# Editing an antibody Fv against a 3-hydroxyacyl-ACP dehydratase

A phenylalanine on a β-strand was the landmark of this site, offering a broad aromatic surface near a helix and several loops. It belonged to the target, a 3-hydroxyacyl-ACP dehydratase from Bacteroidota, and the binder was an antibody Fv. All structures and outcomes here were computational predictions, and none came from an assay.

Target sequence: MTNAQPYIPQQPPFVMVDYLLECSEHSAVTQFSIRPENIFVQNGQLAEPGLIENIAQTAAAQAGFISHKAGLPPPVGFIASIDNLEIFALPAVEKTLTSTVEVTNRVFNVAIISGKVACGGQMLARCEMKIFLQPGE

Starting Fv: VH: QVQLVESGGGLVKPGGSLRLSCAASGFTLRFYEVSWVRQAPGKGLEWVGRINSKAYGGTTDYAAPVKGRFTFSRDDSKNTLYLQMSSLKTEDTALYYCTTWLTLPSMGILTALYWGQGTLVTVSS VL: DIQMTQSPSSLSASVGDRVTITCRASQSIELPLNWYQQKPGKAPKFLIYAGDVLEGGVPSRFRGSGSGTDFTLTISSLQPEDFATYYCQQIGRTPWTFGQGTKVEIK

Computed backbone of the complex, before any changes:
């Protein structure tokens, strides 16, 4: 279990992943506990943009960890597209998310990923993302 | 299950007013930026303006042809956006679409997540 | 404001042809362009959302490319269902301006 923050460009209070549980060149698993003051919390629940951002930051952590192992700074990324988004439920504050991304393809500086978020064995959301990556500084 | 529906279009005389609504279901509009796009009959797409989410200050930007005449507002408690149009002109005749855009903490807006079906506004004497 | 100049305004091509549509920004932009497809009588559809390269949901014959001020949409082998009007849009700076559109007609 590794602190994810060194591998992502976001800083508090915008951090949406806590720990990097597993990471390879093609996948990553993260953990995130939902705090009441989180910017995406409304009415005691994490809203859908929080789930989307959590997946995006899991992808960023995967890329950052791989770059770090290569002796490079974490890349800077942004979501170019979100496809096939399904949101099944919104999690309450204090719950812990487990999120998984798989890199399904890379074309130039665009990573294509499949992502999902679960809580207590319940799938909350899944989607595909195209993430534009630039080398970090 | 996720929907974005425009309403409130209709026929109005020049100088008149009309309020369009953009209602969201299946997602929480509060966290999204909304952009309006219009298309006059037989013409191309024209950006009308946007209203940012409250998390980013709720700021608005308008295209020059509508500035001062159109006003965006949000009622996040009703999951609805409004476009208040006043001093309408015949050149405002168009199909009006609302679109939602996700603003992420580090990178800003990347793509329109949801796009409505449009509501027709006809300004004619 | 950043003006998007799209060319050509219309073109005719045969099924199987390579089609290239260009957009030029009046100023350099840092984010990729969006591309939209609109068929007659229909709402626009989001086609390409990064100005360089796409995969997934969109047929592989569509490719976006370019940076700075010059951007292209290429259809490598035109199909009958690609008859439509195509628009580019920049979103790097408000107003989020569209190109004028390119009507693609099948011969």

Binder residues are labelled heavy or light, and numbering runs sequentially along each chain instead of following an antibody scheme. At the start, heavy CDR-H3 lay across the target's Pro49 to Glu53 helical stretch and its Gly77 to Ile82 strand, home of that phenylalanine, Phe78. Heavy CDR-H1 met the target loop around Gln42, and the light chain approached the strand.

## Candidate 1: light Leu31Ile and light Pro32Ile

Light Leu31Ile and light Pro32Ile, neighbours in CDR-L1, left predicted binding about the same. Light Leu31 had rested against target Phe78, whereas neither isoleucine kept a lasting contact. Heavy Leu104 also lost its packing against target Ile79. The contacts did not explain why these losses cost so little. The starting Fv remained the running best.

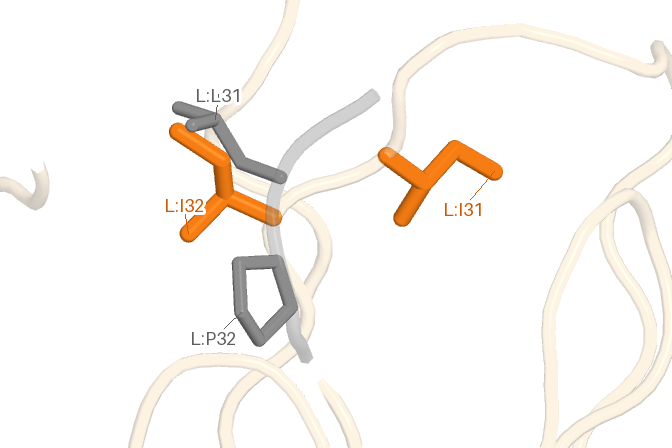
Light Leu31Ile and Pro32Ile are shown with the old binder laid onto the new pose, old side chains gray and new ones orange, while target residues, otherwise blue, were too distant to draw. Dashes in these pictures mark polar contacts in a single prediction; the text goes by what most predictions agree on, which may be fewer bonds.

## Candidate 2: heavy Ala55Leu

With heavy Ala55Leu in CDR-H2, the Fv was predicted to bind better. The alanine had made no stable contact, but the longer leucine grazed target Phe14 and Ile39. Elsewhere, heavy Arg30 gained a hydrogen bond to the backbone of target Ile39, heavy Thr28 lost its hydrogen bonds to target Glu48, and heavy Leu102 came away from target Ile52.

Extending a nonpolar side chain toward two hydrophobic loop residues plausibly helped, although the touch was faint and the nearby adjustments may have mattered too. The edit was carried forward.

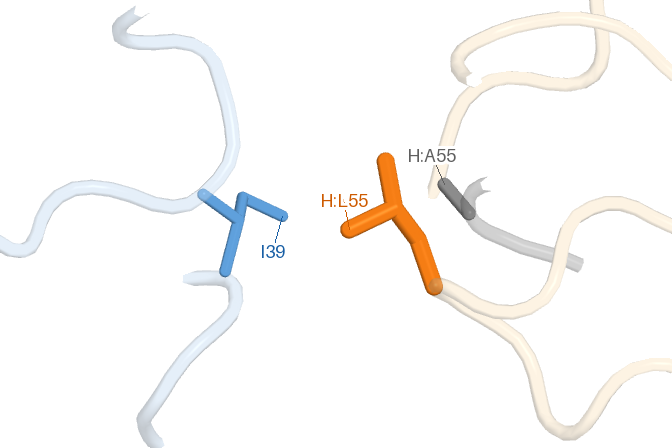
Heavy Ala55Leu is shown beside target Ile39.

## Candidate 3: heavy Met107Gly and light Leu31Ile

Combining heavy Met107Gly in CDR-H3 with light Leu31Ile gave a candidate that was superior by the score. The methionine had packed against target Ala56, Phe78, Ile79 and Ile131, while glycine only brushed Phe78. Light residue 31 again let go of target Phe78, and heavy Arg30 lost its bond to the target Ile39 backbone.

Lost contacts could not account for a gain. Glycine permits backbone angles that other residues resist, so it may have eased the loop's fit, but neither edit was isolated. Both entered the running best.

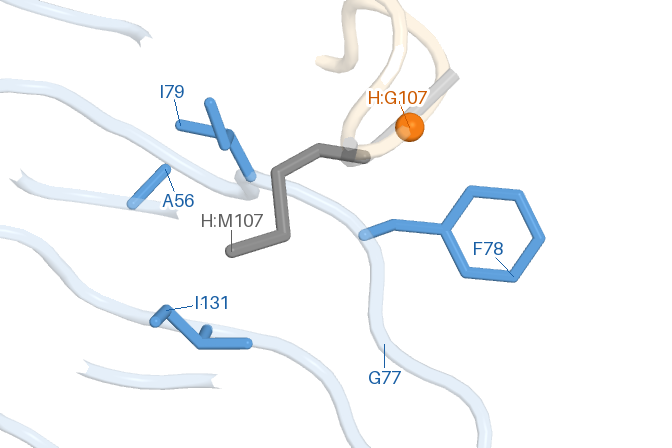
Heavy Met107Gly is shown with target Ala56, Gly77, Phe78, Ile79 and Ile131.

## Candidate 4: heavy Gly107Leu

Heavy Gly107Leu was predicted to destabilize the complex. Where glycine had skimmed target Phe78, leucine managed only glancing contact with Gly77 and Phe78. It apparently restricted the backbone without earning useful packing in return. That reading also fitted the earlier gain when methionine was removed alongside another edit. Glycine stayed.

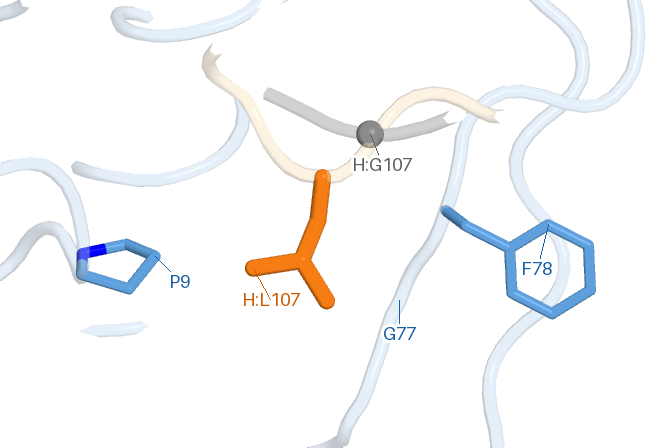
Heavy Gly107Leu is shown near target Pro9, Gly77 and Phe78.

## Candidate 5: heavy Thr111Asn and light Glu30Tyr

Heavy Thr111Asn in CDR-H3 and light Glu30Tyr in CDR-L1 made the Fv more likely to bind, by the model. The threonine had lightly touched target Ala80 and Ser81, and the glutamate had just reached target Gln134. Neither replacement held a consistent contact, although heavy Arg30 recovered its hydrogen bond to the target Ile39 backbone.

The benefit may therefore have been indirect, and it could not be assigned to either edit. Both were kept.

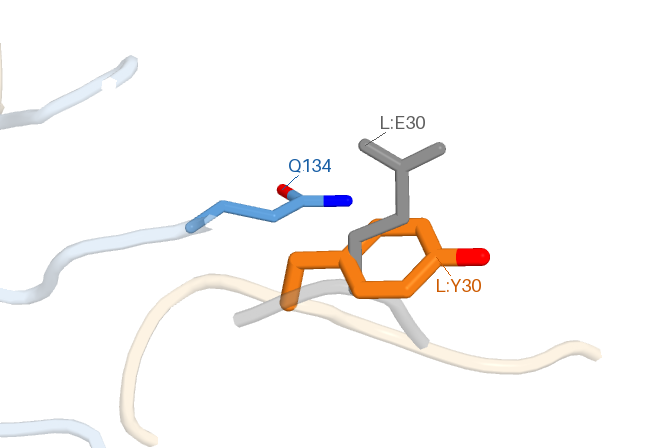
Light Glu30Tyr is shown with target Gln134.

## Candidate 6: heavy Leu55Pro and light Ile31Leu

The pairing of heavy Leu55Pro with light Ile31Leu was predicted to bind far worse. Heavy Leu55 had grazed target Phe14, Ile39 and Phe40, while proline settled against Ile39 alone. The restored light Leu31 regained target Phe78, but heavy Arg30 lost its bond to the target Ile39 backbone.

Proline constrains the backbone and lacks an amide hydrogen, so it may have distorted CDR-H2, though the light edit could have contributed. The running best was unchanged.

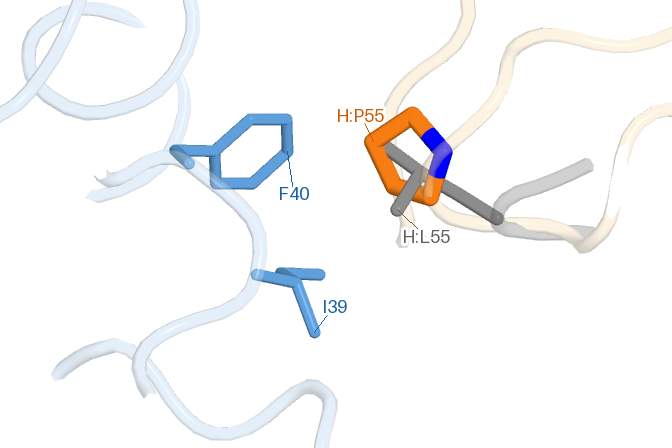
Heavy Leu55Pro is shown beside target Ile39 and Phe40.

## Candidate 7: heavy Leu104Trp

Heavy Leu104Trp in CDR-H3 was far inferior by the score. Leucine had packed against target Ile52, whereas tryptophan lay against Glu53 and Ile79, and the binding pose shifted. Light Val53 picked up target Val110 and Lys130. However, heavy Pro105 lost both its backbone hydrogen bond to target Gln10 and its packing with target Phe40, and heavy Arg30 lost its bond to target Ile39.

The indole ring was probably too large for the space beside the helix, displacing the Fv from contacts it already had. Leucine was retained.

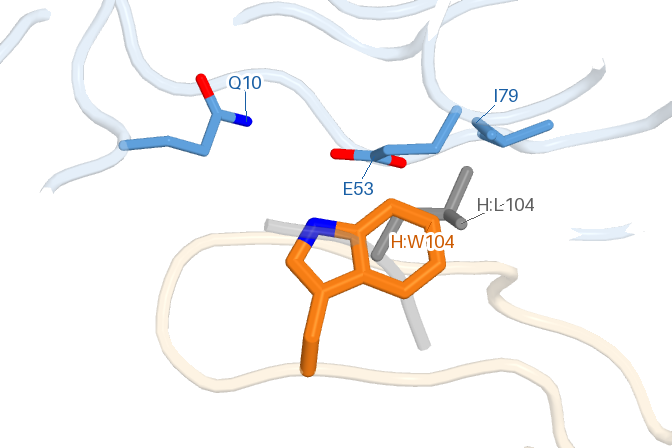
Heavy Leu104Trp is shown with target Gln10, Glu53 and Ile79, the old binder laid onto the new pose.

## Candidate 8: light Pro32Phe

Light Pro32Phe was predicted to stabilize the complex. Proline had made no persistent contact, but phenylalanine reached target Phe78. Around it, light Tyr30 gained packing against target Phe132, light Ile31 met target Ala80, and the framework residue light Tyr49 formed a hydrogen bond to the target Ile82 backbone.

Two aromatic rings can bury a broad nonpolar surface, which likely helped seat the light chain along the strand. Isoleucine had not made this contact in the first candidate, albeit in a different background, suggesting that reach and shape mattered. This became the running best.

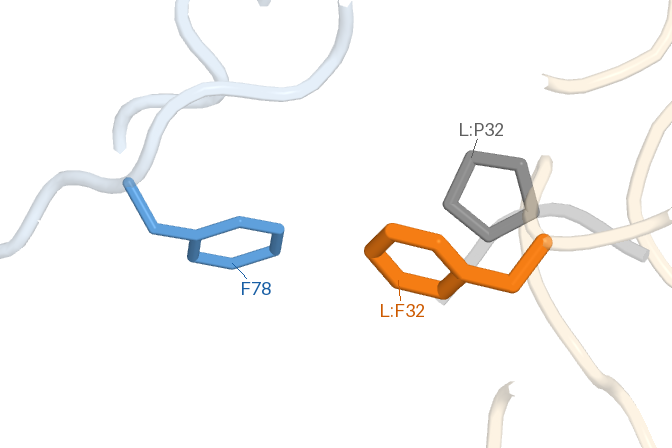
Light Pro32Phe is shown with target Phe78.

## Candidate 9: heavy Arg30Lys and heavy Leu110Glu

With heavy Arg30Lys in CDR-H1 and heavy Leu110Glu in CDR-H3, the Fv was far less likely to bind, by the model. Arginine had hydrogen-bonded to target Gln42 and to the backbones of Ile39 and Val41, while lysine merely brushed Gln42. Leucine had packed against target Ile79 and Ile82, and glutamate held neither.

Lysine kept the charge but lacked arginine's broad array of hydrogen bond donors, and a carboxylate was a poor match for two isoleucines. Either change could have driven the drop, and neither was kept.

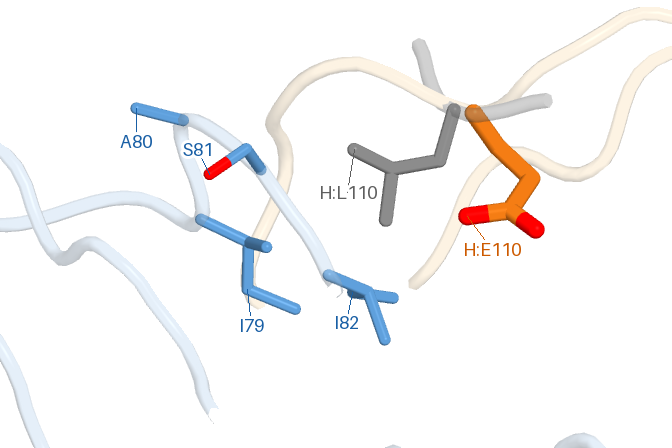
Heavy Leu110Glu is shown along target Ile79, Ala80, Ser81 and Ile82.

## Candidate 10: heavy Leu110Thr, heavy Ala112Ile and light Val53Asp

The candidate carrying heavy Leu110Thr, heavy Ala112Ile and light Val53Asp was predicted to bind better. Heavy Thr110 gave up target Ile79 but kept Ile82, which heavy Ile112 also reached where alanine had not. Between them, heavy Asn111 now packed against target Ser81 and Ile82 and hydrogen-bonded to the Ile82 backbone.

In CDR-L2, light Val53 had only skimmed target Ser81 and Asp83. Aspartate packed against Ser81, hydrogen-bonded to it and formed a salt bridge with target Lys130, despite lying near the like charge of Asp83. Meanwhile, heavy Thr28 left target Gln42, light Ile31 left target Ala80, and light Tyr49 lost its bond to target Ile82.

The new packing and polar pairing seemingly outweighed those costs, though each edit's share was unknown. All three were carried forward.

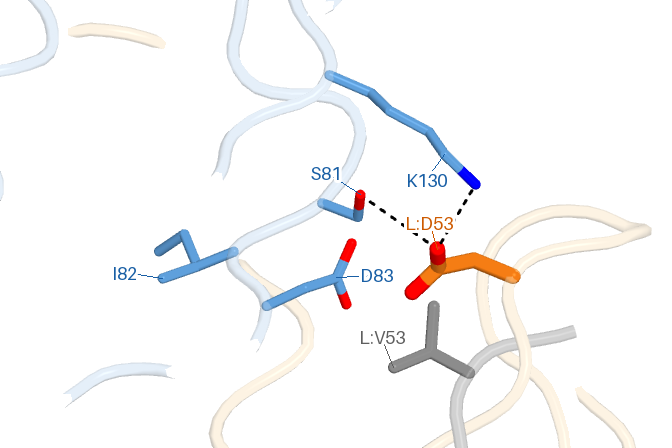
Light Val53Asp is shown among target Ser81, Ile82, Asp83 and Lys130.

## Candidate 11: light Tyr30Leu

Light Tyr30Leu was about level by the score. Tyrosine had made only marginal contact with target Phe78, Asn109 and Phe132, and leucine kept a faint touch on Phe132. This position appeared to sit at the rim and contribute little. The running best kept its tyrosine.

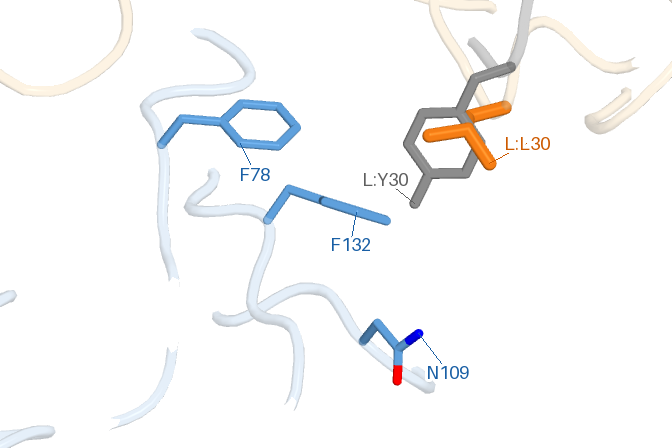
Light Tyr30Leu is shown with target Phe78, Asn109 and Phe132.

## Candidate 12: light Leu54Asn

Light Leu54Asn in CDR-L2 left the predicted stability of the complex essentially unchanged. Neither residue engaged the target steadily. Light Tyr49 gained hydrogen bonds to target Ser81 and Lys130, while heavy Arg30 lost its bond to target Val41. Packing also lapsed between heavy Ser106 and target Ile79, and between light Asp53 and target Ser81. These indirect changes may have cancelled out, and the edit was not adopted.

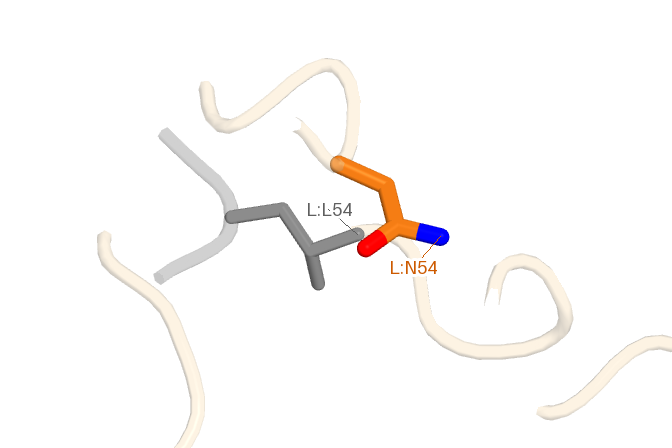
Light Leu54Asn is shown with the old binder laid onto the new pose and no target residue near enough to draw.

## Candidate 13: heavy Arg30Ile, heavy Tyr56Asn and light Asp53Thr

Together, heavy Arg30Ile, heavy Tyr56Asn and light Asp53Thr were predicted to destabilize the complex. Isoleucine replaced arginine's hydrogen bonds with a faint touch on target Gln42. In CDR-H2, asparagine lost the packing that tyrosine had made with target Phe14. Threonine only grazed target Ser81 and could not form the salt bridge to Lys130. Light Phe32 also slipped off target Phe78.

New hydrogen bonds from heavy Thr28 and Tyr32 to target Glu48 apparently did not compensate. No single edit could be blamed, and all were dropped.

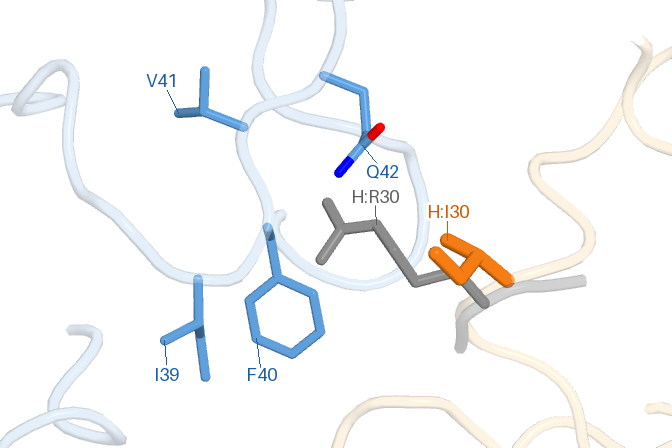
Heavy Arg30Ile is shown beside target Ile39, Phe40, Val41 and Gln42.

## Candidate 14: heavy Arg30Met

Heavy Arg30Met alone was inferior by the score. Methionine packed against target Gln42, but its side chain could not donate arginine's hydrogen bonds to that residue or to the Ile39 and Val41 backbones. Heavy Thr28 gained a backbone hydrogen bond to target Glu48, and heavy Leu55 settled against target Ile39 and Phe40, without making up the difference.

This edit isolated the arginine's value and, consistent with the lysine and isoleucine candidates, suggested that the loop favored its guanidinium group. Arginine stayed.

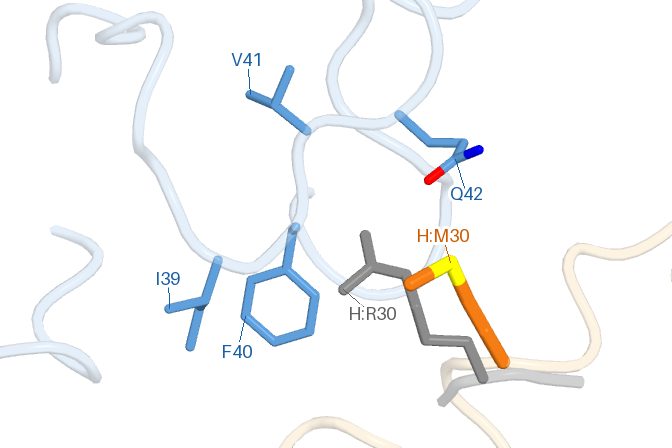
Heavy Arg30Met is shown beside target Ile39, Phe40, Val41 and Gln42.

## The overall best design

Candidate 10 was the overall best, predicted to bind far better than the start and with a confidently modelled interface. It carried heavy Ala55Leu, Met107Gly, Leu110Thr, Thr111Asn and Ala112Ile, along with light Glu30Tyr, Leu31Ile, Pro32Phe and Val53Asp.

Final Fv: VH: QVQLVESGGGLVKPGGSLRLSCAASGFTLRFYEVSWVRQAPGKGLEWVGRINSKLYGGTTDYAAPVKGRFTFSRDDSKNTLYLQMSSLKTEDTALYYCTTWLTLPSGGITNILYWGQGTLVTVSS VL: DIQMTQSPSSLSASVGDRVTITCRASQSIYIFLNWYQQKPGKAPKFLIYAGDDLEGGVPSRFRGSGSGTDFTLTISSLQPEDFATYYCQQIGRTPWTFGQGTKVEIK

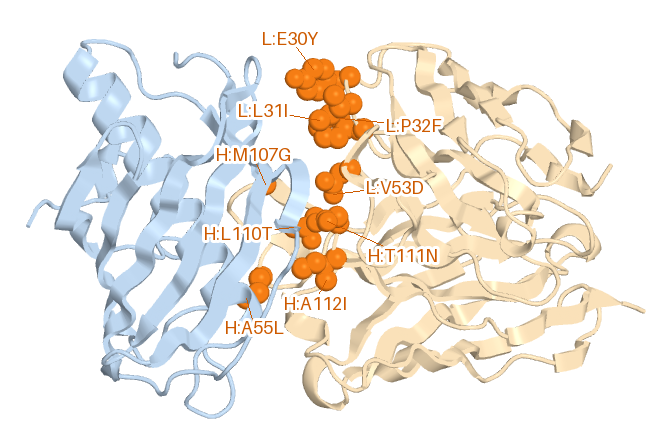
The whole final complex is shown with the target pale blue, the binder pale orange and the side chains that differ from the start as orange spheres.

## What this target wanted from a binder

At the target's Ile39 to Gln42 loop, the predictions favored arginine at heavy 30 as a multiple hydrogen bond donor. Nonpolar surface accompanied it: heavy Phe31 covered target Phe40 and Pro49, heavy Tyr56 met target Phe14, and leucine was preferred to alanine at heavy 55. Along the target helix, heavy Leu102, Leu104 and Pro105 supplied compact packing, while heavy Ser106 hydrogen-bonded to target Gln10 and Glu53.

On the strand, the predictions favored an aromatic ring at light 32 against target Phe78. They also favored, as a group, heavy Thr110, Asn111 and Ile112 around target Ile82, with light Asp53 linking target Ser81 and Lys130.

The clearest things to avoid, by the model, were tryptophan at heavy 104, leucine in place of heavy Gly107, and loss of heavy Arg30. Proline at heavy 55 and glutamate at heavy 110 were also suspect, although each was tried only alongside another edit.